The target was a VOC domain-containing protein: MKNRVTGIGGLFFKSDDPKAAKEWYKKHLGFNTDDYGSTFWWQNKEGNDCSTQWSPFTKDTSYFEPSKKDFMFNYRVENLVELLAELEKEGVTIVGEMQEFEYGKFGWILDNEGNKIELWEPIDAAFK

The starting nanobody, numbered sequentially along its chain, was: EVQLVESGGGLVQAGGSLRLSCVASGITISDNTMAWYRQPPGNERDWVATILPFGKAYADSVKGRFTVSRDNAKNTLYLQMNSLEPEDTATYYCWDSTNKIWGQGTLVTVSS

Co-folded model of the target and the binder:
């Protein structure tokens, strides 16, 4: 596999009040916010539109489990099926099963410190 | 016991609106990836819309007409369907992709 991770796909964190946080970032940093957070569009070296999601979550969210950390990062990948197979051979903990949707494929792993990582093979246009 | 129960289907004239509900019991659906699928008579089940913990996505055929949402306090997923067409006639199913659970379905019939 030539490249595994191609970019940041998401920055997720626990917040005391996600609505108030989104309002603060909109007011003071100019984020374009919706119900879920903010989507940042950028272009890769080939000129393709790519997205990175910024989202506050309530503190009681289960989305970061089994990690106890207050954050989870999403990394963009080119071939998730192949990557998860290689990571499993390397002894990386796979969390749950890969999920495939019309907007891409998602998988989850734990790093060496137990941080949960979301891996995303994107179809960015589905989020426009 | 774990259940997803859809409701709100029925007969509606073309151009009309319906709101479907999917009430979850035995599980909490907040921050789950939830979806609506539909099965037209005599056809395979088609994806309609998904609500993710961080966003929403829609099939091209329903963009601009349908809205997926959730009310975590009521543990309920919604599908607001506007500008309905006869081609929207189908049994609509709620799907929890995190727990891999289907609802029983609710029939929507759109008459011309």
């Amino acid at each position: 596999m030539k490249n595994r991770v191609t970019g940041i796909g998401g920055l997720f964190f626990k917040s005391d009040d996600p609505k108030a946080a989104k309002e603060w970032y909109k007011k003071h940093l100019g984020f374009n916010t919706d119900d879920y957070g903010s989507t940042f569009w950028w272009q890769n070296k080939e000129g393709n539109d790519c997205s990175t999601q910024w989202s506050p979550f309530t503190k009681d969210t289960s989305y970061f489990e089994p990690s106890k950390k207050d954050f989870m990062f999403n990394y963009r990948v080119e071939n998730l099926v192949e990557l998860l197979a290689e990571l499993e051979k390397e002894g990386v903990t796979i969390v749950g099963e890969m999920q495939e949707f019309e907007y891409g494929k998602f998988g989850w792993i734990l790093d060496n410190e137990g941080n949960k990582i979301e891996l995303w093979e994107p179809i960015d246009a589905a989020f426009k | 016991e774990v259940q997803l129960v859809e409701s709100g289907g029925g007969l509606v004239q073309a151009g009309g609106s319906l709101r479907l509900s999917c009430v979850a019991s035995g599980i909490t659906i907040s921050d789950n990836t939830m979806a609506w699928y539909r099965q037209p008579p005599g056809n395979e089940r088609d994806w309609v819309a998904t609500i993710l913990p961080f966003g929403k996505a829609y099939a091209d055929s329903v963009k601009g007409r349908f809205t997926v949402s959730r009310d975590n306090a009521k543990n309920t997923l919604y599908l607001q369907m506007n500008s309905l067409e006869p081609e929207d006639t189908a049994t609509y199913y709620c799907w929890d992709s995190t727990n891999k659970i289907w609802g029983q379905g609710t029939l929507v019939t759109v008459s011309s």

All structures and outcomes here were computed rather than measured, with each effect judged by comparing predicted interfaces.

## Design 1

The first design combined S30->T + S97->G. In the binder, S30 in CDR1 had no stable contact, while S97 in CDR3 rested against target F101. The prediction put the pair about level with the starting nanobody, which remained the incumbent. T30 found no steady partner either, and G97 only grazed target Q99 and F101, suggesting that neither serine contributed much.

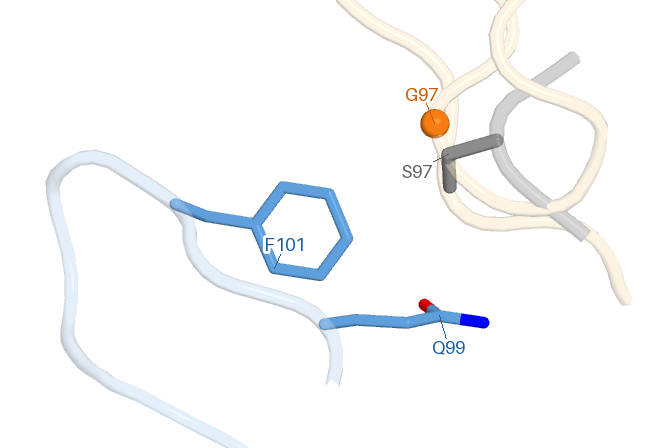
S97->G near target Q99 and F101, with the old residue gray, the new one orange and target residues blue. These views use one predicted model apiece and draw its polar contacts as dashes; the text counts only contacts that most of the models share.

## Design 2

T50->S removed a methyl group from a CDR2 residue lying against target Y103. This design came out ahead in the prediction and became the incumbent. S50 kept the contact, and binder framework residue K63 now reached target A126. The smaller side chain may have let the binder settle more comfortably.

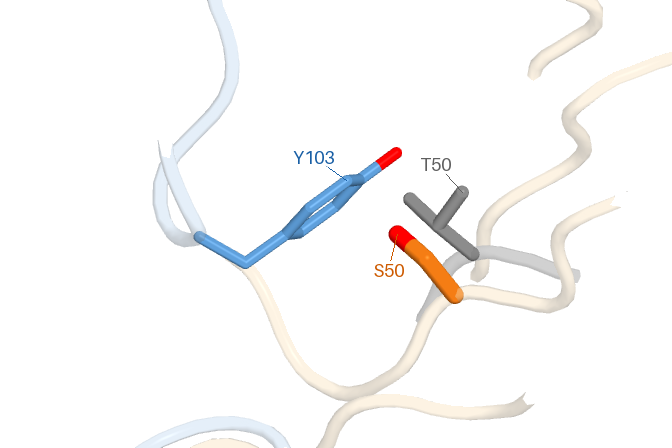
T50->S beside target Y103.

## Design 3

S50->M + F54->L changed two CDR2 residues. S50 touched target Y103, while F54 nestled among target F12, Q53, Y63 and F106, its backbone hydrogen-bonded to Q53. The pair fell far behind, with no reliable binding pose predicted. Crowding at 50 or loss of the ring at 54 could have been responsible.

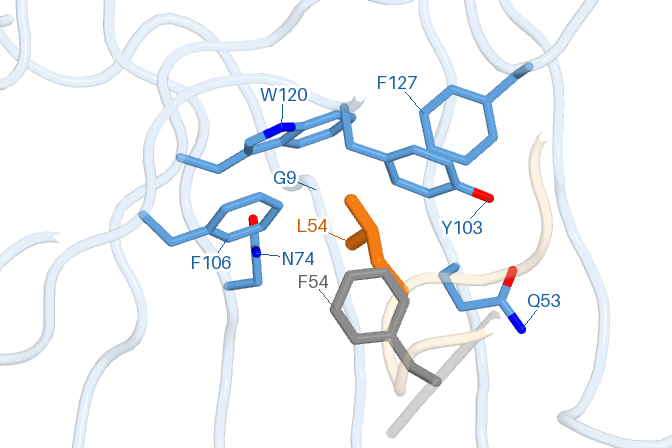
F54->L amid target Q53, Y103, F106, W120 and F127.

## Design 4

K100->R replaced a CDR3 lysine that only brushed target E97. The prediction was essentially a tie, so the incumbent stayed. R100 formed a salt bridge with E97, but such pairs often gain little, because both charges must shed water to meet.

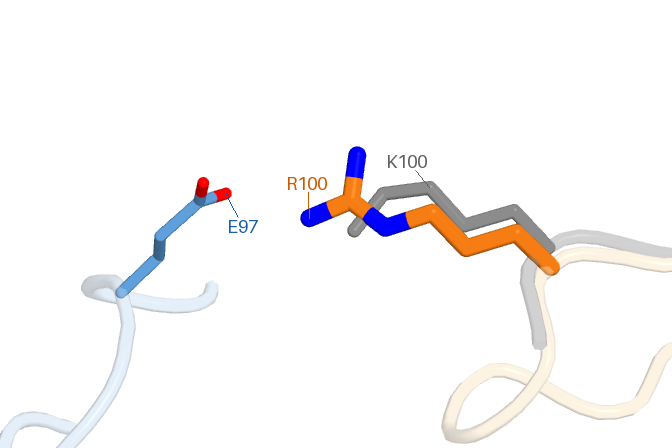
K100->R beside target E97.

## Design 5

Binder L52 in CDR2 sat against target Y103, F106 and F127. With L52->Y, the design landed far behind in the prediction and could not be placed confidently. Tyrosine's longer, rigid side chain and polar tip probably fitted this hydrophobic space poorly.

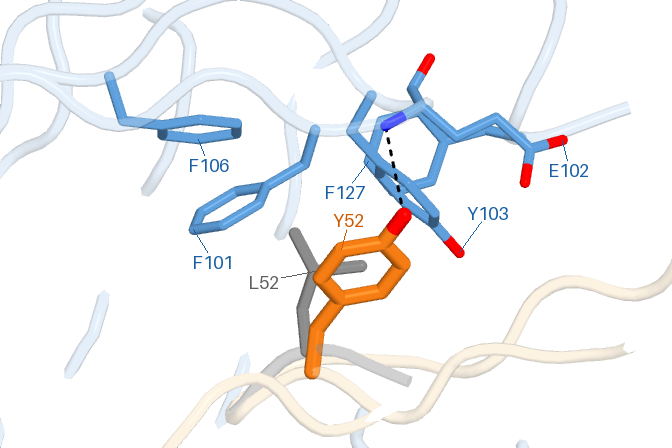
L52->Y near target Y103, F106 and F127.

## Design 6

P53->V exchanged the CDR2 proline that contacted target F57 and Y63. It trailed the incumbent by a wide margin, and no dependable pose emerged. Since valine is also hydrophobic, proline's ring shape or its restraint on the backbone likely mattered.

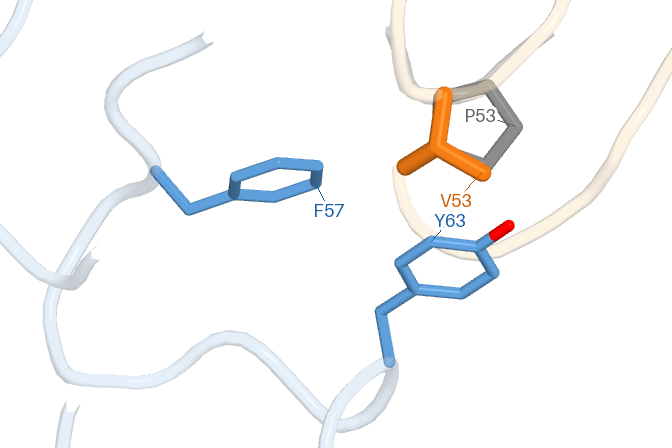
P53->V beside target F57 and Y63.

## Design 7

T33->G removed a CDR1 side chain that leaned on target F101. The prediction placed it far behind. G33 hardly reached F101, and although new contacts appeared elsewhere, binder W47 and K63 lost target Y103 and A126, respectively. Glycine plausibly left a gap and loosened the loop.

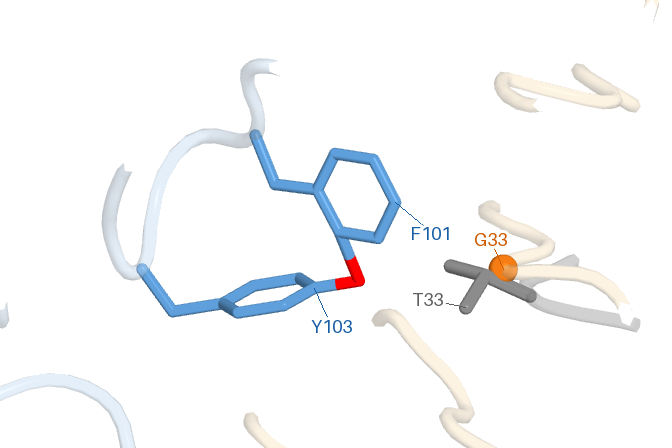
T33->G near target F101 and Y103.

## Design 8

S50->Y + I51->T altered CDR2 neighbors that touched target Y103 and Y36, respectively. Together they came out behind. Y50 spread across target F101, E102 and Y103, and T51 still met Y36, but binder Y37 lost its hydrogen bond to target E102 and binder F54 parted from target Y63. The tyrosine may have displaced the binder, though the two substitutions were not tested separately.

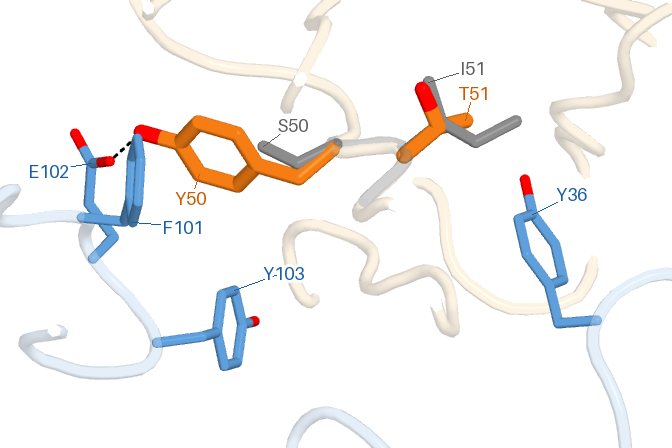
S50->Y + I51->T with target Y36, F101, E102 and Y103.

## Design 9

Next came L52->D + Y58->G in CDR2. L52 contacted target Y103, F106 and F127, and Y58 shared a backbone-to-backbone hydrogen bond with target A126. This design finished far behind, without a trustworthy pose. Burying a charge among aromatic rings was probably costly, and glycine may have slackened the backbone at 58.

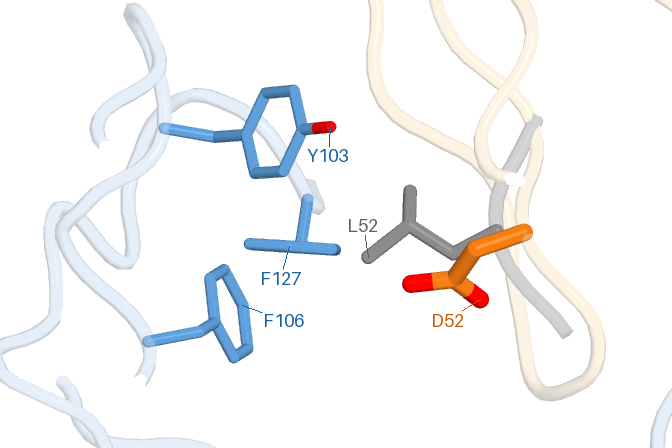
L52->D, overlaid on the incumbent's pose, with target Y103, F106 and F127.

## Design 10

I51->M + F54->I replaced one binder residue touching target Y36 and another surrounded by target F12, Q53, Y63 and F106. The prediction left the pair far behind, its placement uncertain. Branched isoleucine may have been a poor stand-in for a flat ring, although methionine could have shared the blame.

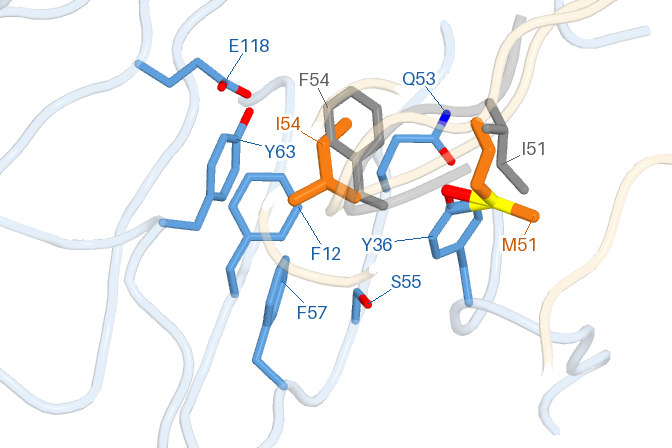
I51->M + F54->I near target F12, Y36, Q53 and Y63.

## Design 11

S50->I + L52->K changed two binder residues contacting target Y103, with L52 also touching target F106 and F127. The result lay far behind the incumbent, and no convincing pose was found. Added bulk at 50, a buried charge at 52, or both were plausible causes.

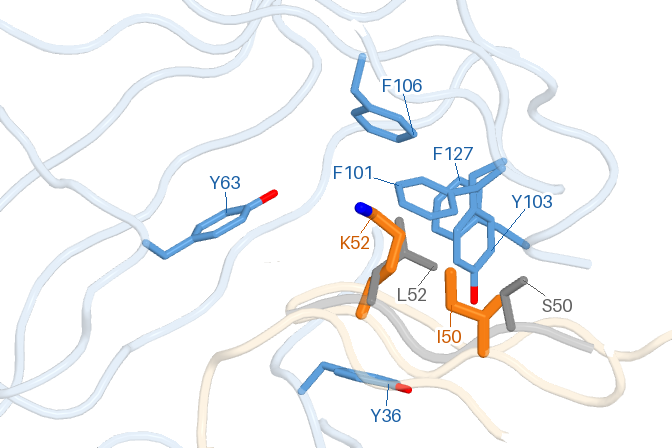
S50->I + L52->K among target F101, Y103, F106 and F127.

## Design 12

K56->R kept the charge of a CDR2 residue lying along target Y36. It came out roughly even and was not carried forward. R56 retained Y36 and added a salt bridge to target D35, another charge pair without a clear predicted benefit.

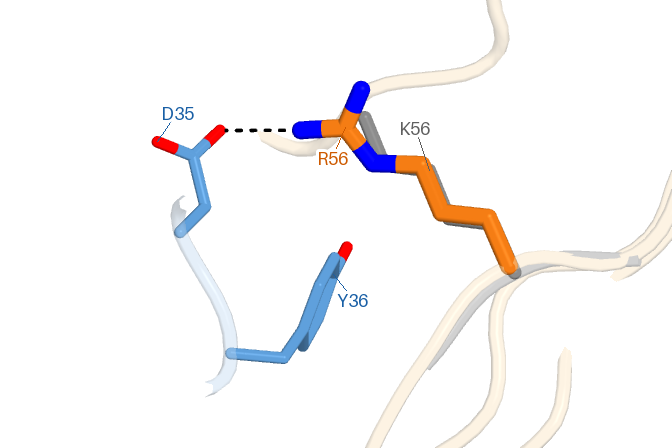
K56->R beside target D35 and Y36.

## Design 13

G55->Y + S97->F put rings where binder G55 in CDR2 had skimmed target Y36 and binder S97 had touched target F101. The design dropped far behind in the prediction. Without a reliable pose the cause stayed unclear, though either ring might have lacked room.

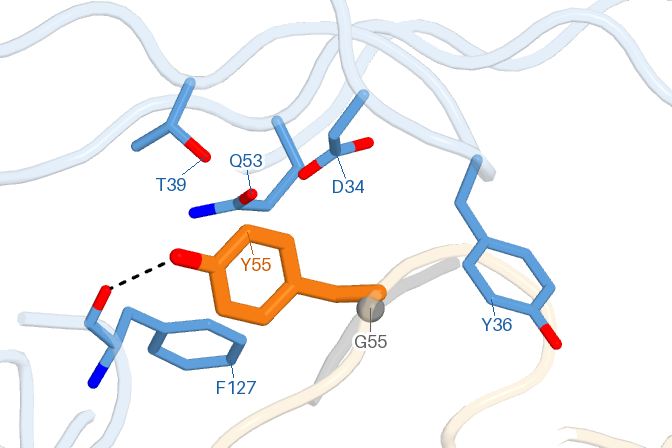
G55->Y near target Y36, T39, Q53 and F127.

## Design 14

F54->W enlarged the binder ring seated among target F12, Q53, Y63 and F106. It moved ahead in the prediction and became the incumbent, retaining S50. W54 kept those contacts and the backbone hydrogen bond to Q53, reached target W120 and F127, and hydrogen-bonded to target Y63 and E118. The indole apparently filled the aromatic pocket more completely while offering an NH group that phenylalanine lacks.

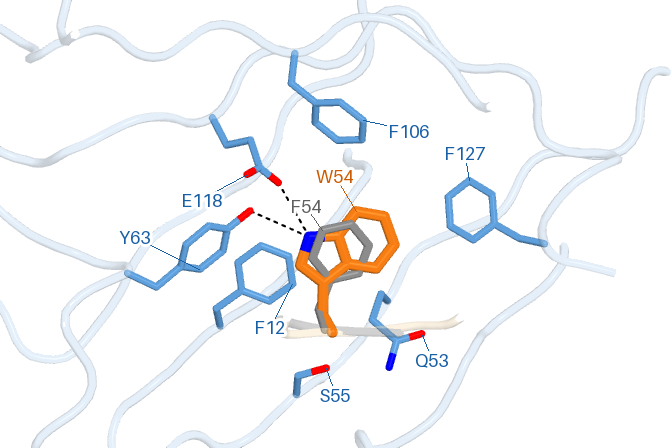
F54->W amid target F12, Q53, Y63, F106, E118 and F127.

## Design 15

S50->M, now alone and in the W54 background, replaced the serine touching target Y103. It came out behind. M50 contacted target F101 and F106 instead, while binder L52 and A57 lost Y103 and binder W47 lost target E102. As with the earlier variants at 50, a larger side chain seemed to disturb the surrounding fit.

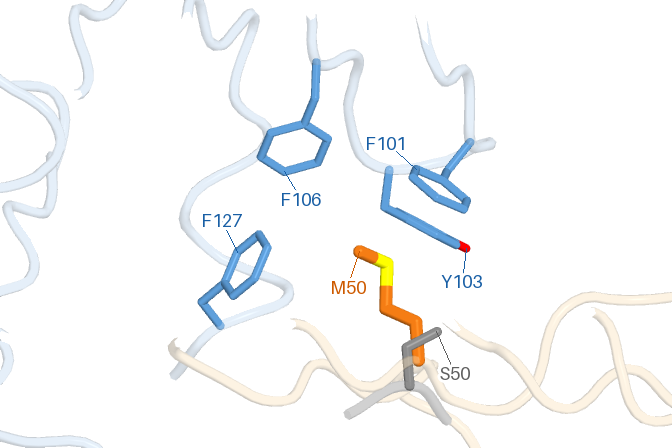
S50->M near target F101, Y103, F106 and F127.

## Design 16

D31->Y + T33->F changed CDR1, where D31 hydrogen-bonded to target T61 and T33 touched target F101. The prediction put the pair ahead, making it the incumbent. Y31 lay against target F57 and T61 and hydrogen-bonded to target T58, including its backbone, while F33 met target Y63, F101 and W108. Broader aromatic packing likely outweighed losses elsewhere, such as the hydrogen bond from binder W54 to Y63. Neither substitution could be credited alone.

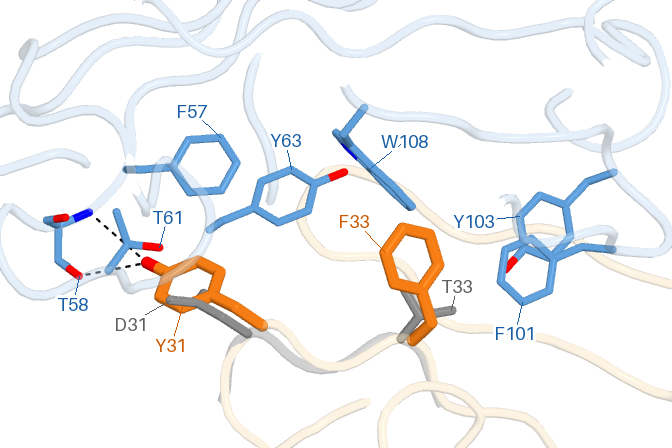
D31->Y + T33->F with target F57, T58, T61, Y63, F101 and W108.

## Design 17

K56->Q + A57->L altered CDR2 where K56 touched target Y36 and A57 touched target Y103, A126 and F127. This design fell behind. Both positions kept their partners, but binder Y58 and K63 lost their hydrogen bonds to the backbone of target A126 and A125. Leucine may have pushed that helix away, though the lost charge could also have mattered.

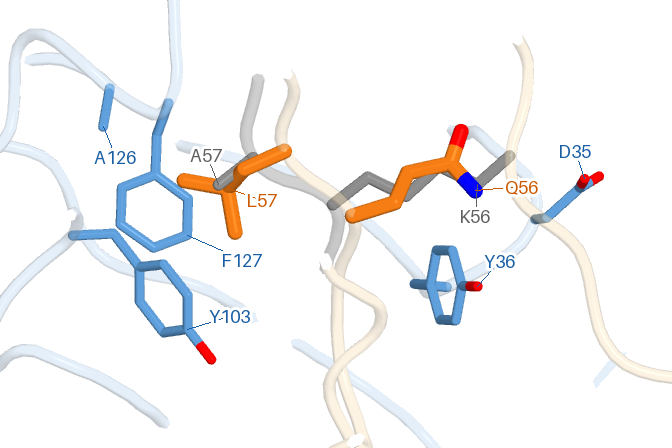
K56->Q + A57->L near target Y36, Y103, A126 and F127.

## Design 18

G55->R added a long, charged side chain where the binder had scarcely met target Y36. It ended up behind in the prediction. R55 touched target T39 and F127 and hydrogen-bonded to target S51, but binder A57 and Y58 both lost their hold on target A126. Glycine's small size or backbone freedom probably suited this loop better.

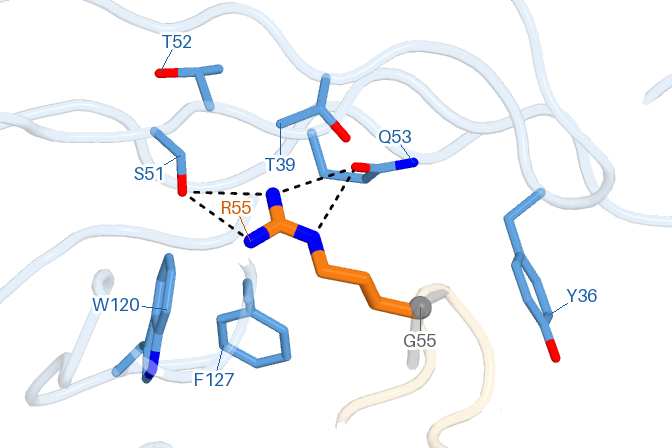
G55->R near target Y36, T39, S51 and F127.

## What the predictions favored

Design 16 was the best overall, carrying D31->Y + T33->F + T50->S + F54->W. It came out far ahead of the start, with a confidently predicted interface.

Its sequence was: EVQLVESGGGLVQAGGSLRLSCVASGITISYNFMAWYRQPPGNERDWVASILPWGKAYADSVKGRFTVSRDNAKNTLYLQMNSLEPEDTATYYCWDSTNKIWGQGTLVTVSS

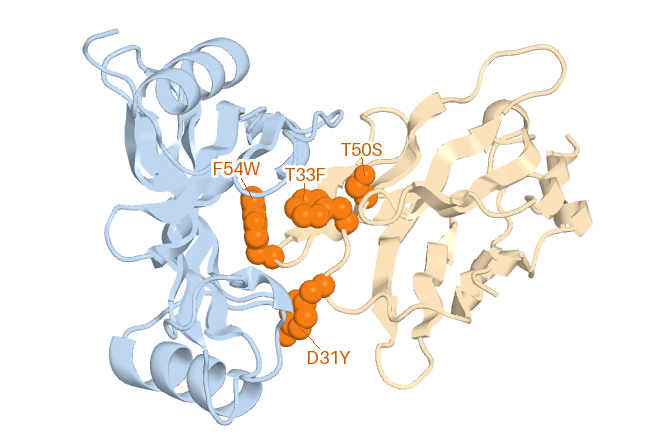
The final complex, with the target pale blue, the binder pale orange and the substituted side chains as orange spheres.

The predictions favored a binder that covered the target's aromatic surface with closely fitted rings and hydrophobic groups. CDR2 supplied the core: a large aromatic at 54, best as tryptophan, proline at 53 against target F57 and Y63, and leucine at 52 against target Y103, F106 and F127. In CDR1, the aromatic pair Y31 and F33 extended this surface toward target T58 and W108.

Around that core, small binder residues were preferred: serine at 50, glycine at 55 and, less certainly, alanine at 57, beside the hydrogen bonds to the backbone of target A125 and A126. Salt bridges from arginine at binder positions 56 or 100 made little predicted difference. The changes to avoid were bulk at the small positions, glycine at 33, tyrosine at 52 and valine at 53, along with charges at 52 and aliphatic residues at 54, though these last two were tried only in combination with other substitutions.